# Reading a nanobody interface with a fungal lysozyme

Target, a lysozyme from Rhizophagus (possibly one domain of it): MSLFKENFYDDPVGITTIGYGHNCKANKDSDKIKAPISIKEAEELLRKDLVKFEDYVNKQVPELNSNQFSAVVSFAYNLGCDKLRTSILLKKLKAGDTQGASEEFGRWVHAKRKRLPGLVRRREDERQLFLKK

Starting binder, a 120-residue nanobody: QVQLVETGGGLVQAGGSLRLSCAASGNISSILGMGWFRQAPGKQRELVAAIYIFGNLNYADSVKGRFTISRDNTKGSVYLQMNSLKPEDTAVYYCAALRLGDDGEFTEYWGRGTQVTVSS

A model of the two together, with the target as the first chain:
């Protein structure tokens, strides 16, 4: 009895998922995972996912402080690494435009062409963490 | 060490709505997922909804379209909006959280639960 899922399922937007929210589409690994998975296998997938996204953020903007790093990682995990990679937010970070980057969080509040209040709140929380000290 | 406290349970008529809240306290950094389970009398505890750090969601088939999970990442809080409630939704609802400890080990924490009763 645990938060993980031992079998594949589609999340509400149709992404094949397993374990603790492991995105099989983004990782292109559904063929390499043999369900049902154990809790230890779910944990290992999560460790790899965390390392993968943290390494990507560190490589892209190595000068971020701890709060900035946490905010950007939260943003990337919610939207996917590919969306961060092409974002104006990342472009401004790479250019050293910290204030401009902080304003970009508010642009990412839609899913399925609808503005979602939950996303508005999440983006503002991420922006506030980014600007903290 | 994480403590989870559920609020928002109660008695409601069928067709009504409730909003459950779960407040996390203690070492709430590195919470990587949160969710809701429920247990009706004489039944096993079942997953109702989960939200993970990557944004992927999971809903039990029996609640899809009626329940919505959401999370406040900066406060370690999770919410369950329950609409169109049915008597079969009657259960004790538990909050759970997955945390990565400093030792690199994952631990799941559980609240004490809140009673939801849906009358005919």
């Amino acid at each position: 009895m645990s938060l993980f899922k031992e079998n594949f399922y589609d999340d509400p937007v149709g992404i094949t998922t397993i374990g603790y929210g492991h995105n099989c589409k983004a990782n292109k690994d559904s063929d390499k995972i043999k369900a049902p998975i154990s809790i230890k296998e779910a944990e290992e997938l999560l460790r790899k996912d965390l390392v993968k996204f943290e390494d990507y953020v560190n490589k892209q903007v190595p000068e971020l402080n701890s709060n900035q790093f946490s905010a950007v990682v939260s943003f990337a995990y919610n939207l996917g690494c590919d969306k961060l990679r092409t974002s104006i937010l990342l472009k401004k970070l790479k250019a050293g435009d910290t204030q401009g980057a902080s304003e970009e969080f508010g642009r990412w509040v839609h899913a399925k062409r609808k503005r979602l209040p939950g996303l508005v709140r999440r983006r503002e929380d991420e922006r506030q963490l980014f600007l903290k000290k | 060490q994480v403590q989870l406290v559920e609020t928002g349970g109660g008695l409601v008529q069928a067709g009504g709505s409730l909003r459950l809240s779960c407040a996390a306290s203690g070492n709430i950094s590195s919470i990587l997922g949160m969710g809701w389970f429920r247990q009706a009398p004489g039944k096993q505890r079942e997953l109702v909804a989960a939200i993970y750090i990557f944004g992927n969601l999971n809903y039990a088939d029996s609640v899809k379209g009626r329940f919505t999970i959401s999370r406040d990442n900066t406060k370690g809080s999770v919410y369950l909006q329950m609409n169109s409630l049915k008597p079969e939704d009657t259960a004790v609802y538990y909050c759970a959280a997955l945390r990565l400890g400093d030792d690199g080990e994952f631990t799941e924490y559980w609240g004490r639960g809140t009673q939801v009763t849906v009358s005919s």

Numbering is sequential along each chain, with no antibody scheme. The binder's framework and CDR3 meet the target's N-terminal Met1, Ser2 and Leu3. CDR2 reaches target Tyr9, Tyr20, Gly21 and Tyr77, and all three CDRs touch the helical stretch from Glu43 to Phe53.

Every structure and outcome here comes from computation, with no experiment behind it. Each variant is built on and compared with the best design so far, called the template. Mutations are always in the binder.

## 1. S30R+I53V+N58A

Ser30 in CDR1 has no steady contact. In CDR2, Ile53 rests on target Tyr77 and Asn58 on target Tyr9.

The variant outperforms the starting design in silico and becomes the template. Arg30 grazes target Glu54, Val53 keeps Tyr77 and adds a backbone hydrogen bond to target Arg122, and Ala58 touches target Lys5 as well as Tyr9. Binder Phe54 and Asn73 gain backbone bonds to target Asn78 and Asp125, while some N-terminal contacts fade. Smaller side chains may let CDR2 settle closer, though no mutation can be credited alone.

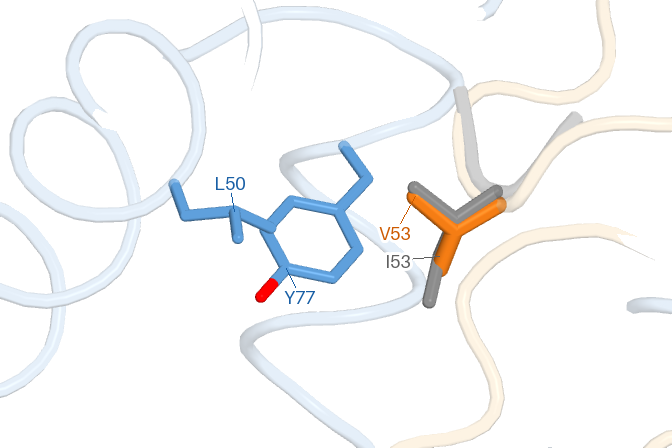
I53V beside target Leu50 and Tyr77, with the old side chain gray, the new one orange and target residues blue. Here and below, any dashes link polar atoms that lie close in one sampled model; only those that persist from model to model count as bonds in the text.

## 2. L57F+D102S

Leu57 in CDR2 lies against target Pro12, while Asp102 in CDR3 has no lasting partner.

This pair also outperforms the template in silico, and both mutations carry forward. Phe57 stays on Pro12, and Ser102 remains free. Binder Asn56 trades its bonds to target Asp11 and Thr17 for one to the Gly21 backbone, and binder Thr74 gains a backbone bond to target Asp125. Aromatic rings suit proline, but the contacts do not reveal which mutation helps.

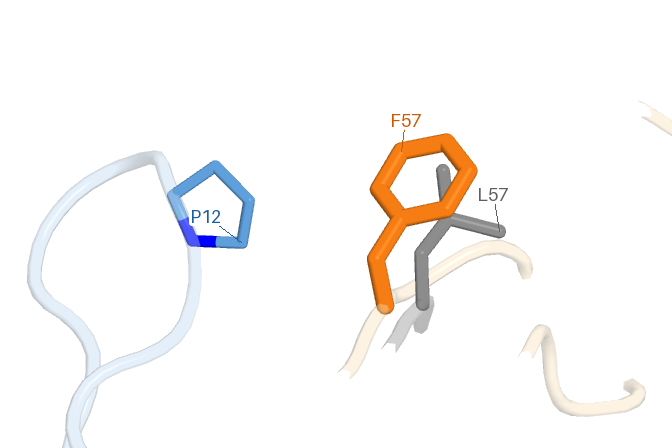
L57F next to target Pro12.

## 3. G33R+Y52M+E108L

Gly33 in CDR1 just brushes target Leu3. Tyr52 in CDR2 hydrogen-bonds to the Leu3 backbone and lies on target Tyr20 and Gly21. Glu108 in CDR3 contacts and bonds to both Ser2 and Leu3.

In silico, the variant underperforms badly, and the template stays. No reliable pose emerges. Two sources of hydrogen bonds are gone and arginine may crowd Leu3, any of which could be responsible.

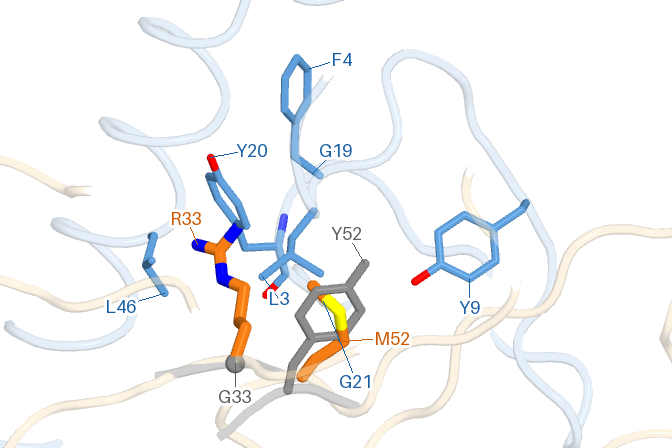
Y52M and G33R laid onto the template's pose, near target Leu3, Tyr20 and Gly21.

## 4. Y52H+N56Y+L100F

Tyr52 bridges target Leu3, Tyr20 and Gly21. Asn56 bonds to the Gly21 backbone, and Leu100 in CDR3 skims target Leu50.

The result underperforms by a wide margin in silico and is dropped. Its placement is too uncertain to read contacts from. Histidine may be too short to replace tyrosine's bond, and a ring at 56 may not fit against Gly21.

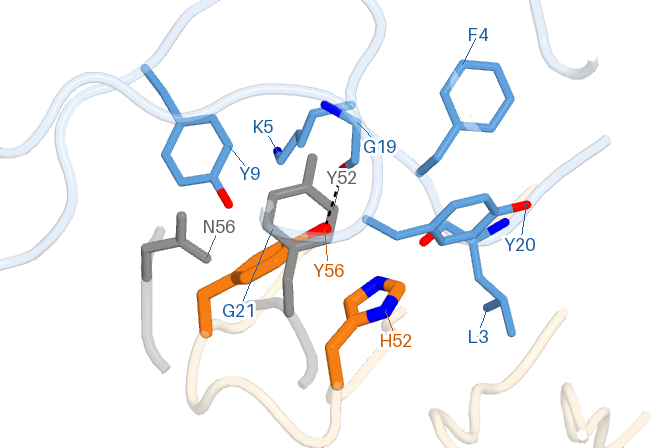
Y52H and N56Y near target Leu3, Tyr9, Tyr20 and Gly21.

## 5. F54L+N56S+F106E

Phe54 in CDR2 nestles among target Gly21, Leu46, Asp49, Leu50, Phe53 and Tyr77, with Asn56 nearby on Gly21. Phe106 in CDR3 covers target Glu43, Leu46 and Arg47.

This combination severely underperforms in silico, so the template is unchanged. The complex has no dependable geometry. Removing two well-packed rings probably costs buried surface, and Glu106 could repel Glu43.

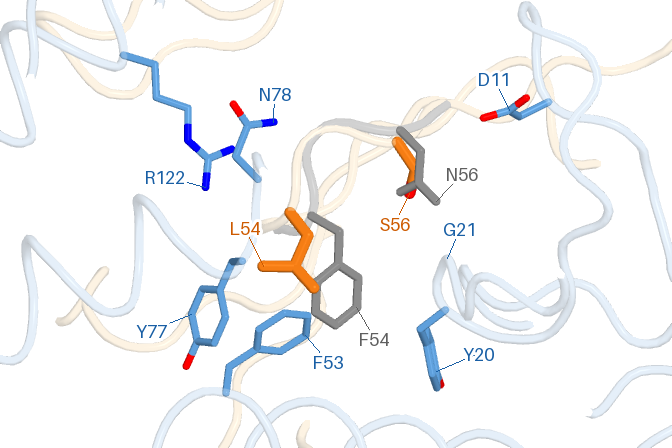
F54L and N56S laid onto the template's pose, near target Gly21, Phe53 and Tyr77.

## 6. G33A+E108N

Gly33 makes only glancing contact with target Leu3, whereas Glu108 engages both Ser2 and Leu3.

The variant outperforms the template in silico and replaces it. Ala33 now sits against Leu3, while Asn108 retains just a hydrogen bond to Ser2. The added methyl plausibly fills a small gap, and losing a charge may make burial cheaper. Glutamate's extra contacts appear dispensable, at least alongside Ala33.

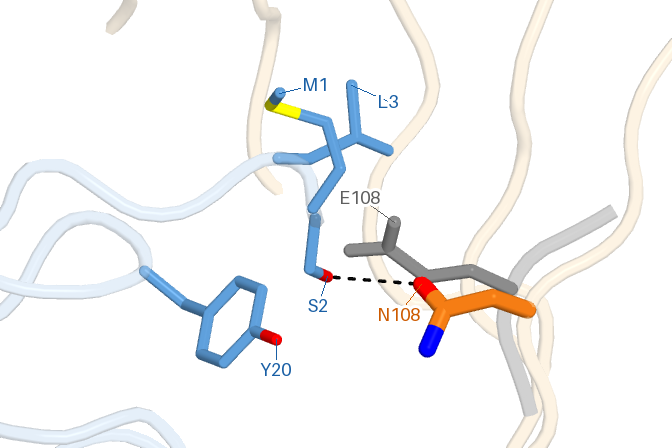
E108N beside target Met1, Ser2, Leu3 and Tyr20.

## 7. V53A+A58F

Val53 contacts target Tyr77 and bonds through its backbone to Arg122. Ala58 lies against target Lys5 and Tyr9.

Here the variant underperforms heavily in silico and is set aside. Ala53 hardly reaches Tyr77 and loses the Arg122 bond, while Phe58 finds no new partners. Binder Phe54 and Asn56 lose their bonds to target Asn78 and Gly21. Less bulk at one end of the loop and more at the other may unseat CDR2.

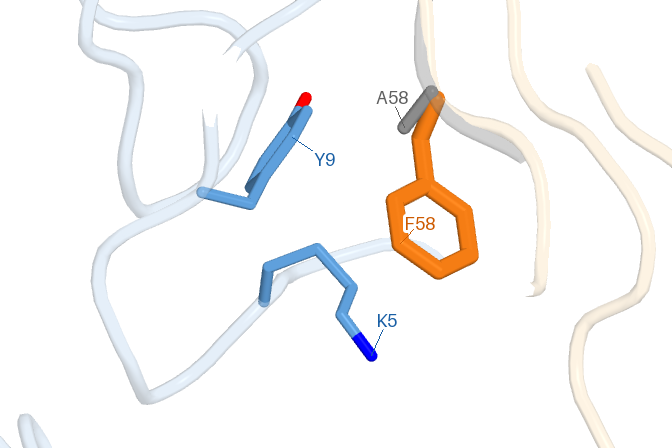
A58F beside target Lys5 and Tyr9, with the template laid onto the variant's pose.

## 8. R30K+G35Q

In the current template, Arg30 forms a salt bridge with target Glu54. Gly35, also in CDR1, lightly touches target Leu3.

The pair underperforms sharply in silico, and neither mutation is kept. Lys30 only grazes Glu54, despite keeping the charge. Gln35 bonds to the Leu3 backbone, but binder Ala33 and Leu47 lose Leu3. The new bond may come at the price of disturbing the pocket around this leucine.

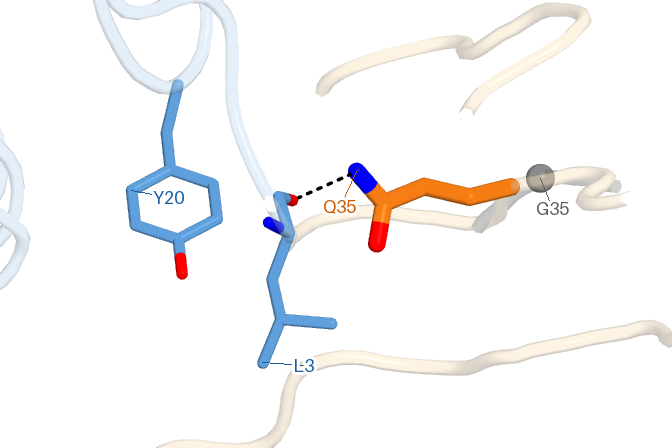
G35Q near target Leu3 and Tyr20.

## 9. Y52Q+A97S

Tyr52 bonds to the target's Leu3 backbone and covers Tyr20 and Gly21. Ala97 in CDR3 is at the edge of contact with Leu3.

The variant greatly underperforms in silico, leaving the template in place. Gln52 bonds to target Tyr9 and the Leu3 and Gly19 backbones, and Ser97 adds nothing. Meanwhile, binder Leu32 leaves target Leu46 and Leu50, and Val53 leaves Tyr77. Extra hydrogen bonds apparently do not repay the lost hydrophobic packing.

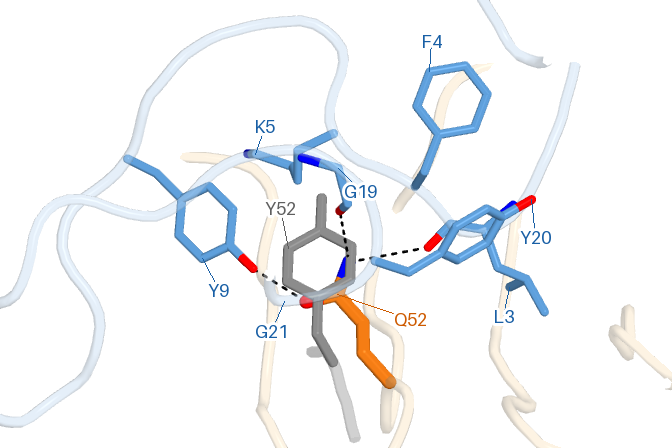
Y52Q among target Leu3, Tyr9, Gly19 and Tyr20.

## 10. F57W+G104W

Both residues currently bond through their backbones, Phe57 to target Tyr9 and Gly104 in CDR3 to target Arg47.

In silico, the variant roughly matches the template, which is retained. Trp57 rests on target Pro12 without the Tyr9 bond. Trp104 keeps its bond and spreads over target Arg47, Leu50 and Val51. These sites seem to have room for bulk, although a gain at one could mask a loss at the other.

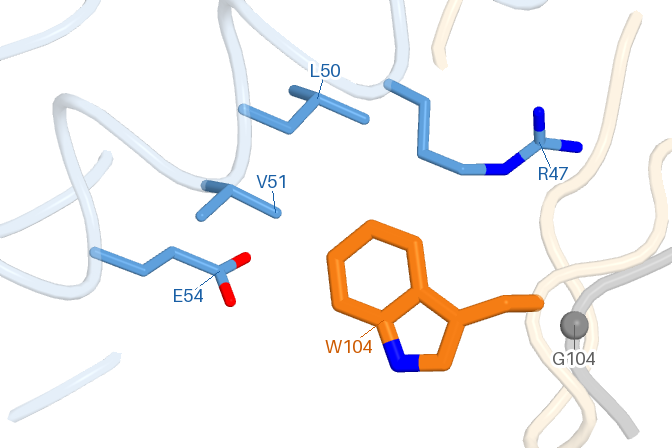
G104W beside target Arg47, Leu50, Val51 and Glu54.

## 11. A33L+Y52E

Ala33 sits against target Leu3, and Tyr52 links that residue's backbone to target Tyr20 and Gly21.

These mutations underperform drastically in silico and are discarded. No trustworthy pose is found. Leucine may overfill the space by Leu3, while glutamate would bury a charge where a ring lay.

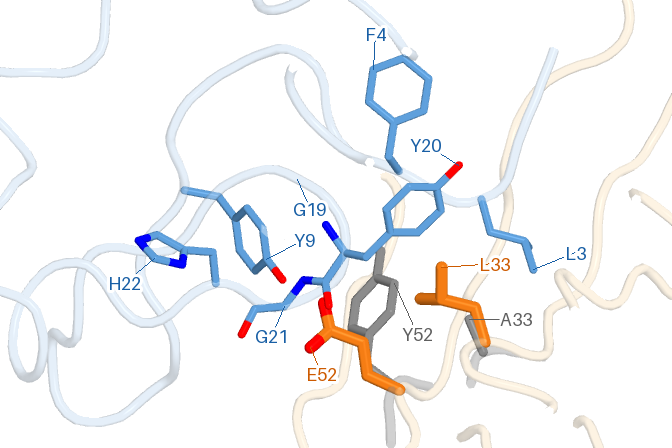
Y52E and A33L laid onto the template's pose, near target Leu3, Tyr20 and Gly21.

## 12. A33I+A97S

Both alanines face target Leu3, Ala33 closely and Ala97 marginally.

The variant underperforms by a long way in silico, and the template stands. Ile33 reaches target Leu3 and Tyr20, but binder Leu47 loses Leu3, and Leu32 again comes off target Leu46 and Leu50. The branched side chain may wedge the surfaces apart. However, variant 9 shares both A97S and the Leu32 loss, so serine is also a suspect.

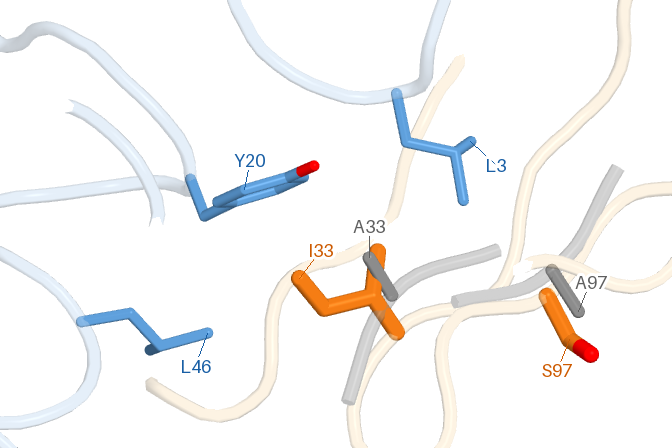
A33I and A97S near target Leu3, Tyr20 and Leu46.

## 13. N56S+N108Y

Asn56 touches target Gly21 and bonds to its backbone. Asn108 bonds to target Ser2.

This variant underperforms in silico and is not adopted. Tyr108 contacts target Ser2, Leu3 and Tyr20, bonding to the latter two, yet Ser56 makes only faint contacts. Serine's shorter reach may cost more than tyrosine adds. The larger setback in variant 5, which shares N56S, hints that F54L or F106E contributed there.

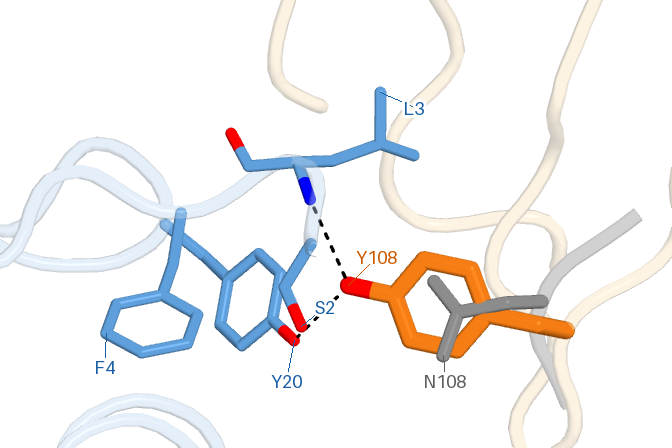
N108Y beside target Ser2, Leu3, Phe4 and Tyr20.

## 14. R30L+G35F+Y52K

Arg30 pairs with target Glu54, Gly35 brushes target Leu3, and Tyr52 bonds to the Leu3 backbone.

The trio underperforms steeply in silico and is left behind. The binder adopts a different pose, with Leu30 on target Arg122 and Asp125, Phe35 on Leu46, and Lys52 on Tyr77 and salt-bridged to Asp49. Filling the space near Leu3 while removing two polar anchors probably makes the original arrangement untenable.

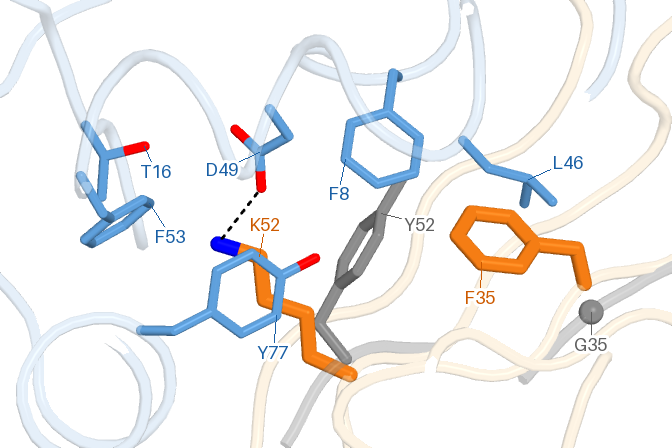
Y52K and G35F near target Leu46, Asp49 and Tyr77, with the template laid onto the variant's pose.

## 15. L32W+F54Y+A97Y

Leu32 in CDR1 covers target Leu46 and Leu50. Phe54 fills the hollow lined by target Gly21, Leu46, Asp49, Phe53 and Tyr77, and Ala97 skims Leu3.

In silico, the variant underperforms the template by a large margin and is not kept. Trp32 touches target Leu50 and Val73. Tyr54 bonds to Tyr77 and, through its backbone, Arg122, but loses the rest of the hollow. Tyr97 gains nothing. The site may be too snug for a larger ring at 32 or a hydroxyl at 54.

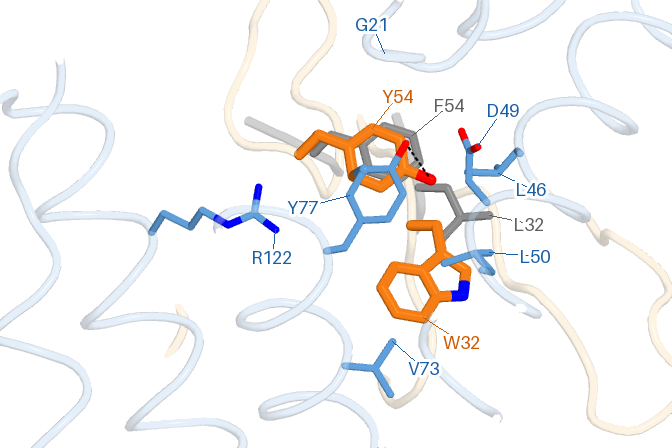
F54Y and L32W among target Leu46, Leu50, Tyr77 and Arg122.

## The best design

Variant 6 is the overall best. It carries S30R+G33A+I53V+L57F+N58A+D102S+E108N, far outperforms the starting design in silico, and has a confidently predicted interface.

Final sequence: QVQLVETGGGLVQAGGSLRLSCAASGNISRILAMGWFRQAPGKQRELVAAIYVFGNFAYADSVKGRFTISRDNTKGSVYLQMNSLKPEDTAVYYCAALRLGSDGEFTNYWGRGTQVTVSS

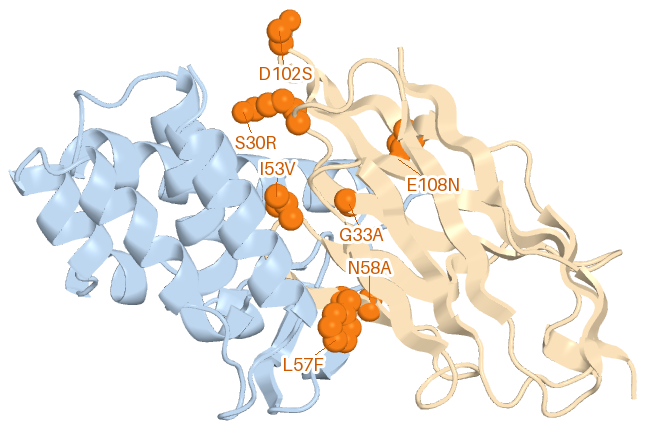
The final complex, with the target pale blue, the binder pale orange and side chains that differ from the start as orange spheres.

## What this target wants

Because mutations came in groups, each preference is an inference. The predictions favor a close-fitting pocket for target Leu3, formed by binder Ala33, Phe37, Leu47, Ala50 and Ala96, with glycine at 35. They also favor Tyr52, which combines a bond to the Leu3 backbone with ring packing on target Tyr20 and Gly21. Every variant replacing it fares far worse.

On the target's helical surface, the models prefer hydrophobic Leu32, Val53, Phe54 and Phe106 against Leu46, Leu50, Phe53 and Tyr77. Around that core, they favor Arg30 for target Glu54, Asn56 for the Gly21 backbone, Asn108 for Ser2 and a small residue at 58. Large rings at 57 and 104 appear tolerated, with no net benefit together.

The predictions argue against bulk at 33 or 35, against replacing the rings at 52, 54 or 106, and against new hydrogen bonds that displace existing packing.